# A minibinder against an ASCH domain-containing protein

The target was an ASCH domain-containing protein from Alphaproteobacteria.

Target sequence: MKALTLWQPWASLVIAGAKPYEFRSWRPPASLIGQRIVIHAAARKVDREEACWLWTLLMDRHHSEQERIAAAETCLHADIAIPILERGFMDGLEPLPLAAALGTAIVGEPRLGTRIAEEFGVPRANDSDRDSHANLGWPMLDIEPWPEPIPMRGKQGLWNWPDPADFIGDLS

Starting binder sequence: MKIYYEFYIRPLPGKDYVYIIIVRIRDDGEGVSVDGFSVVSVPKKLADKAKKIVEKLLEELLKKNGPVNREVVEKILRKLEEE

All structures were computed, and the effect of each mutation was inferred from the predicted interface rather than measured.

## The sheet facing target W53 and W55

The takeaway for the first mutation, V34H, was that predicted binding improved greatly. The starting binder had no reliable placement on the target, whereas this design docked with H34, on its third strand, against target W53. Histidine's flat ring may have suited the indole better than a branched valine did. This design became the parent, the best so far and the basis for further mutations.

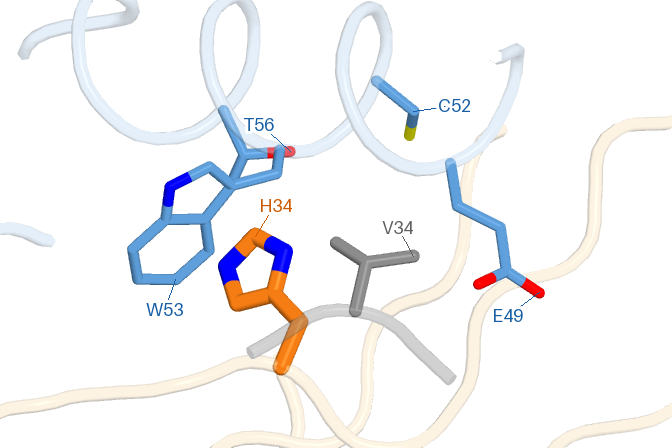
V34H, with the old side chain in gray, the new one in orange, and target E49, C52, W53 and T56 in blue. Throughout, dashed lines are the polar contacts of just the one model drawn; a bond that most other predictions lack is treated as absent in the text.

Together, E30Q and V32D sharply lowered predicted affinity. In the parent, loop residue E30 only grazed target Q66, while V32 on the third strand lay against target W53, Q66 and E67. The mutant could not be placed with confidence. A carboxylate beside target E67 was a plausible cause, although neither mutation was tried alone.

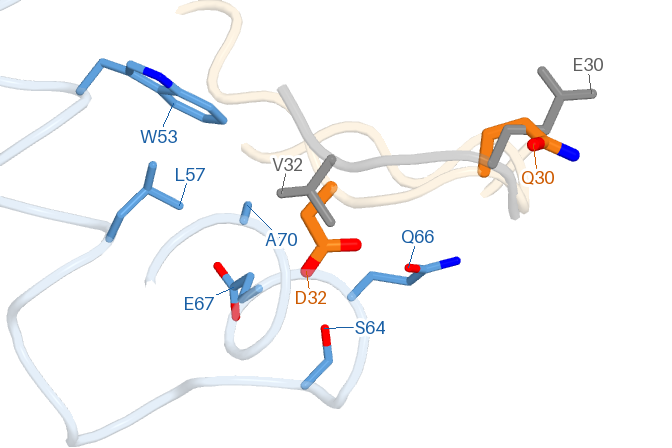
E30Q and V32D, laid onto the parent's pose near target W53, Q66 and E67.

Following F37Y, modelled binding was greatly reduced. The parent's F37, also on the third strand, rested on target R48, E49 and C52, and with tyrosine no dependable pose emerged. The only addition was a hydroxyl, which may have lacked room or a hydrogen-bond partner.

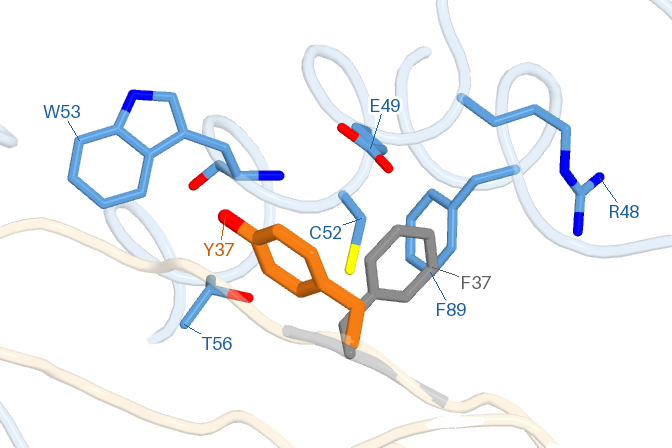
F37Y, laid onto the parent's pose near target R48, E49 and C52.

Applied to the same parent, I21M was predicted to be highly detrimental. From the second strand, I21 had met a hydrophobic cluster of target W55, F89 and M90, and methionine left the docking uncertain. As both side chains are nonpolar, the longer reach or greater flexibility of methionine was the likelier problem.

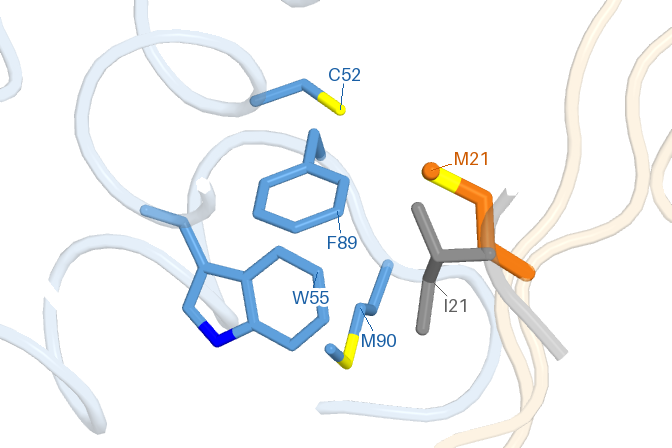
I21M with target C52, W55, F89 and M90.

## The margins near target E67 and D91

For S33R with S41K, the upshot was better predicted binding. On the third strand, R33 merely brushed target W53, as serine had, and K41 just reached target D91, where serine had made no lasting contact. Elsewhere, binder Y4 settled against target E67 and binder V23 left target T56. These small shifts did not show which mutation mattered, and both passed into the new parent.

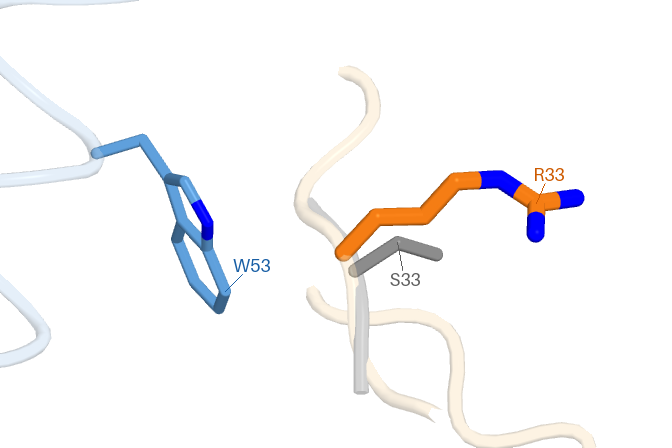
S33R beside target W53.

The effect of I25E was to lower predicted affinity. Isoleucine on the second strand had leaned on target W53, while glutamate put a negative charge near target E67. Binder Y4 and E6 drew away from that residue, and binder R10 lost its packing with target W55. Repulsion and the loss of nonpolar surface probably both contributed.

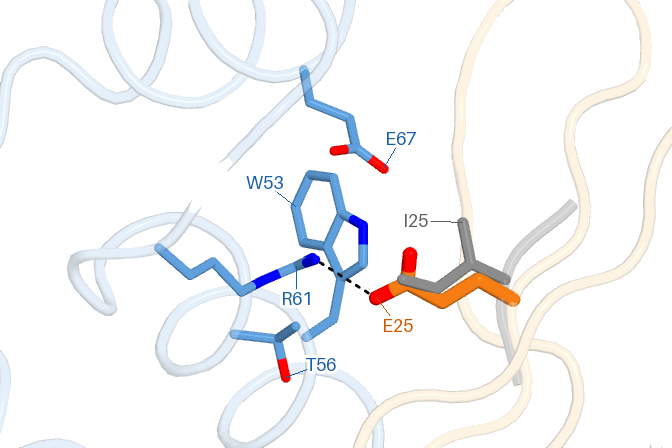
I25E with target W53, T56, R61 and E67.

After K41E, computed binding was essentially unaltered. The faint contact with target D91 disappeared, binder Y19 moved its hydrogen bond from the backbone of target D91 to that of G92, and binder H34 left target C52. Tolerance of a charge reversal suggested that position 41 contributed little. The parent kept its lysine.

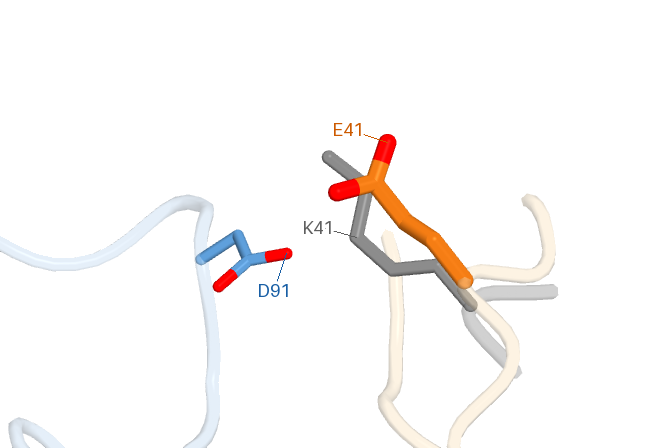
K41E beside target D91.

On this parent, Y4N was predicted to be detrimental to binding. Y4, on the first strand, had both packed against target E67 and hydrogen-bonded to it. Asparagine made no consistent contact, presumably because it was too short to carry its polar group across the gap.

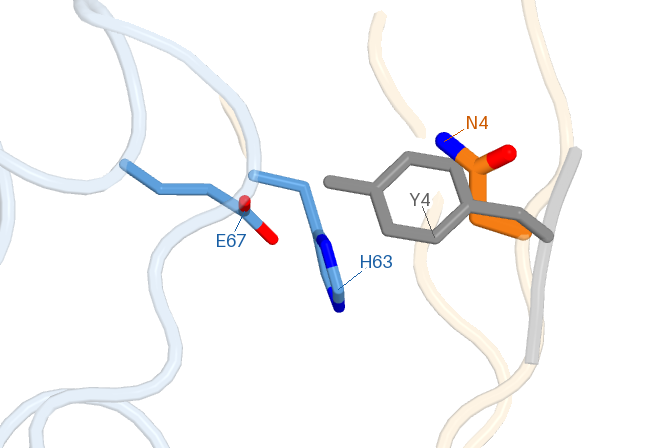
Y4N with target H63 and E67.

The result for Y19W was that predicted binding deteriorated severely. Y19, on the second strand, had lain against target M90 and L93 and hydrogen-bonded to the backbone of target D91. With tryptophan, the complex had no convincing arrangement. The larger ring may have been hard to accommodate in this particular parent.

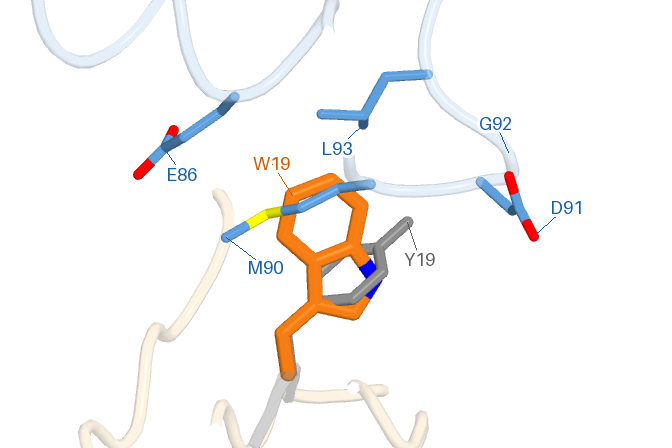
Y19W, laid onto the parent's pose near target M90, D91, G92 and L93.

Combining Y4N with R33Y lowered expected affinity steeply. The design gave up the tyrosine that held target E67 and the arginine that skimmed target W53, and it no longer docked reliably. Y4N alone had been less damaging, which implied an added cost from R33Y, though the arginine's marginal contact did not explain it.

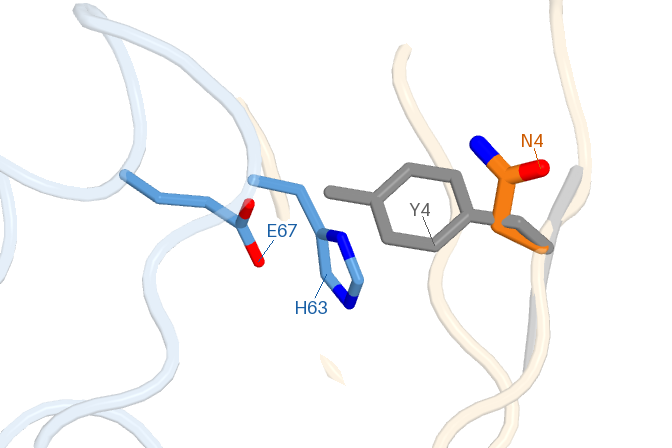
Y4N in the double mutant, laid onto the parent's pose near target H63 and E67.

## The patch around target F89 and M90

Following I21V, predicted binding was enhanced. Valine, one carbon smaller, kept the contacts with target W55 and F89 and gave up the one with M90. Taken with the methionine result, this suggested a tight site where a compact side chain let the sheet sit more comfortably. The design became the parent.

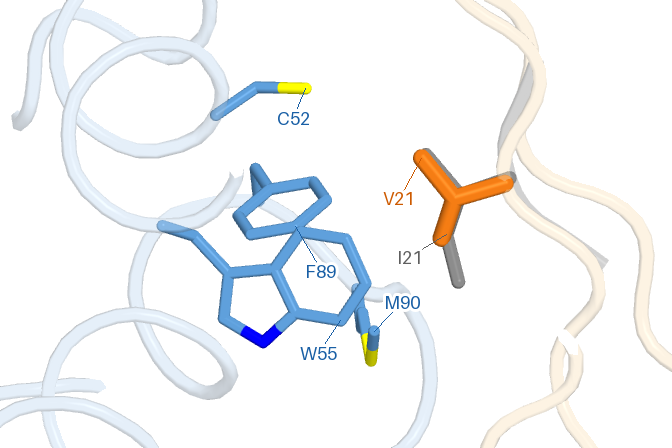
I21V with target C52, W55, F89 and M90.

Applied to the new parent, Y19R was predicted to be strongly detrimental. Arginine preserved the hydrogen bond to the backbone of target D91 and still touched M90, but it no longer covered L93. Binder R10 also lost contact with target M90. The hydrogen bond was apparently insufficient without an aromatic ring on this nonpolar surface.

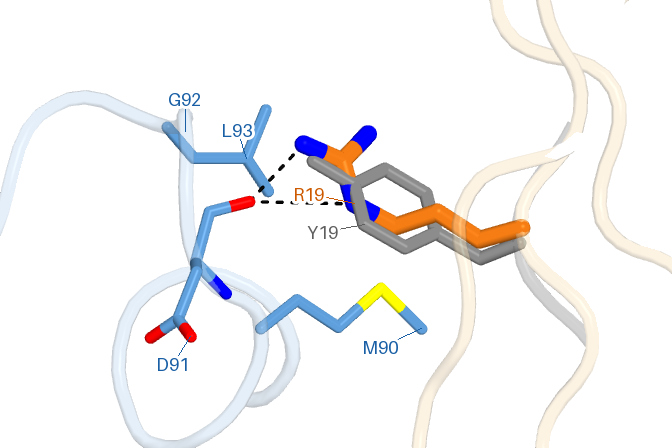
Y19R with target M90, D91, G92 and L93.

The takeaway for V39S was that modelled binding deteriorated. V39, on the third strand, had pressed against target F89, while serine found no stable partner. A small polar side chain probably left that phenyl ring less well covered.

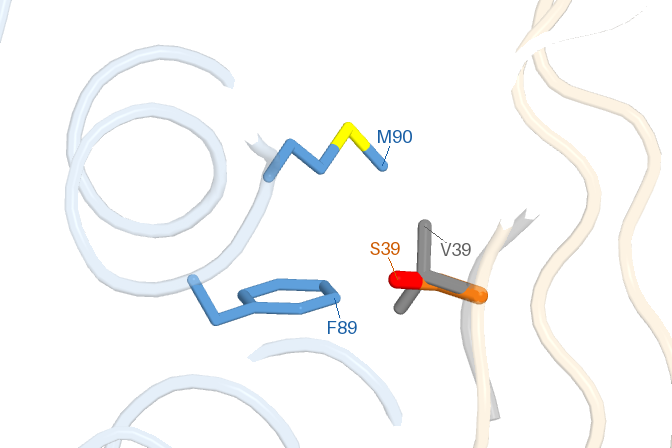
V39S with target F89 and M90.

## The target surface from D60 to A70

E6Y left predicted affinity about where it was. The parent's E6, on the first strand, touched and hydrogen-bonded to target H63 but sat near the like charge of target E67. Tyrosine packed against both and hydrogen-bonded to E67, while binder Y4 lost its own bond to that residue. The gains and losses may have cancelled, and the mutation was not kept.

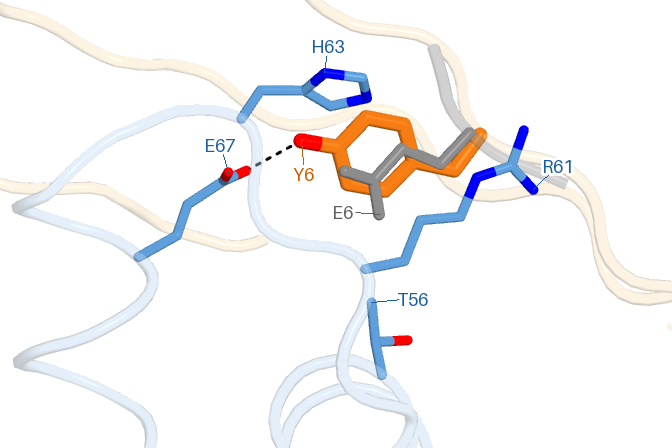
E6Y with target T56, R61, H63 and E67.

After E6K and Y8F were introduced together, computed binding was enhanced. K6 exchanged the contacts with target H63 for packing on target D60 and salt bridges to both D60 and E67. Further along the first strand, F8 kept the tyrosine's contacts with target W55, T56 and M59 and touched D60 in place of R61. Binder V23 regained target T56, and binder H34 lost target C52.

Turning repulsion into attraction was an appealing explanation, but it could not be separated from the removal of the hydroxyl at position 8. Both mutations entered the parent.

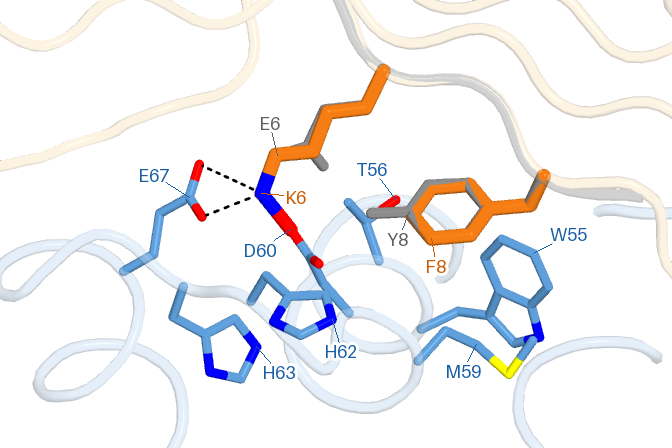
E6K and Y8F with target W55, T56, M59, D60, H63 and E67.

In this background, V32I was predicted to be roughly neutral. Isoleucine retained the contacts with target W53, Q66 and E67 and also reached A70. The site seemed to have room for another carbon without rewarding it, so valine stayed.

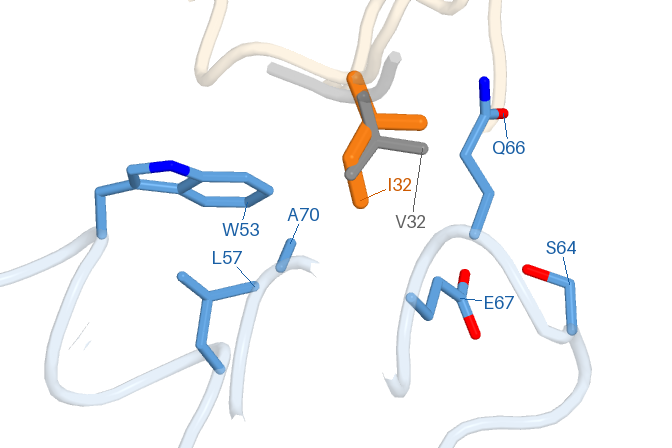
V32I with target W53, Q66, E67 and A70.

For V32E, the outcome was weaker predicted binding. Glutamate still touched target W53 but brought its charge close to target E67. Binder Y4 lost both its interactions with that residue, and binder V23 slipped off target T56. Binder H34 gained a hydrogen bond to target E49 and contact with C52, which did not compensate. As at position 25, charge repulsion was the likely cause.

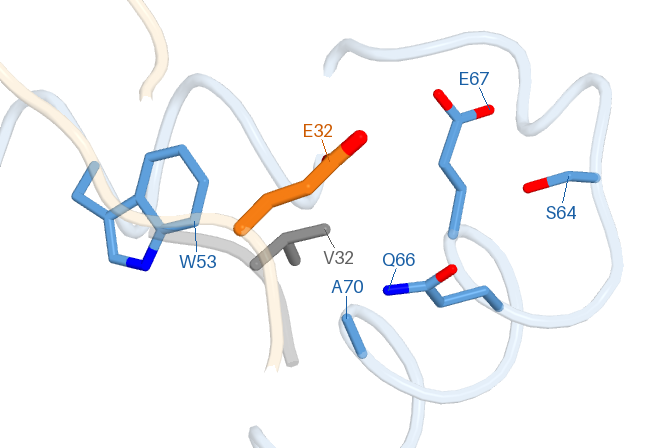
V32E with target W53, Q66, E67 and A70.

## The loop at target L93

Y17A and Y19W together kept expected affinity nearly unchanged. On the second strand, alanine lost the light touch of Y17 on target L93, while W19 reproduced the tyrosine's packing on target M90 and L93 and its bond to the D91 backbone. Binder R10 gained packing with target M59 and lost it with E86.

Tryptophan could therefore serve at position 19. Alanine may have made room for it, but the parent had also changed since Y19W was tried alone, so the cause remained open. Neither mutation was kept.

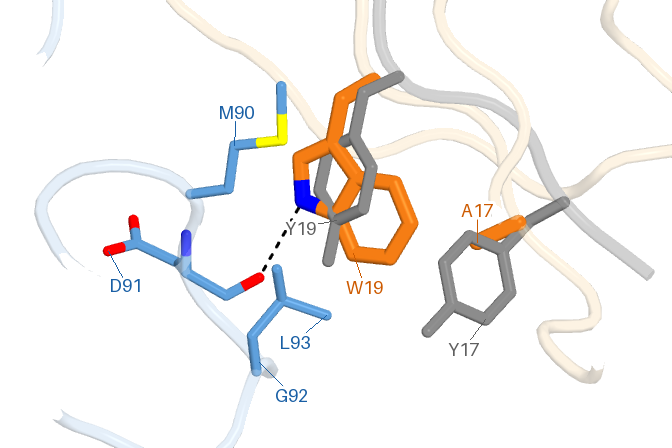
Y17A and Y19W with target M90, D91, G92 and L93.

## The interface as a whole

The best design was the parent carrying E6K, Y8F, I21V, S33R, V34H and S41K. It had a confidently modelled interface and far better predicted binding than the starting binder.

Final binder sequence: MKIYYKFFIRPLPGKDYVYIVIVRIRDDGEGVRHDGFSVVKVPKKLADKAKKIVEKLLEELLKKNGPVNREVVEKILRKLEEE

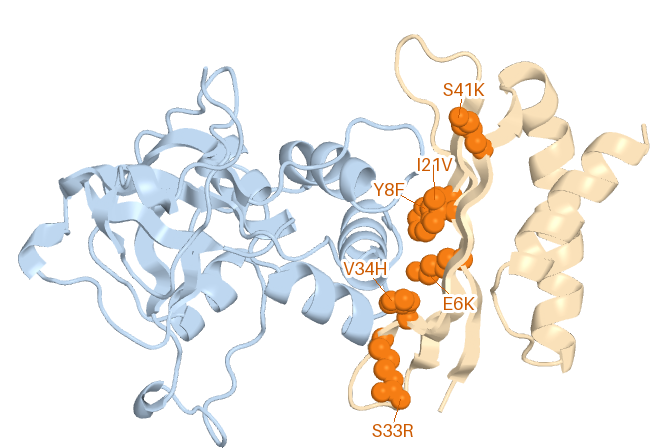
The final complex, with the target in pale blue, the binder in pale orange and the side chains that differ from the start as orange spheres.

The predictions favored a sheet presenting closely fitted, mostly nonpolar side chains. Binder H34, I25 and valine or isoleucine at 32 gathered around target W53, with binder F37 against nearby R48, E49 and C52. Binder F8 and a compact V21 met target W55, and valine was preferred to serine at 39. The target loop bearing M90 and L93 favored an aromatic hydrogen-bond donor at binder position 19, most dependably tyrosine.

Around this core, the favored design met the target's acids with donors and positive charges: binder Y4 at target E67, K6 between target D60 and E67, and R10 at target E86. The predictions argued against acidic residues at binder positions 25 and 32, a longer side chain at 21, an added hydroxyl at 37, a short polar residue at 4 and arginine at 19.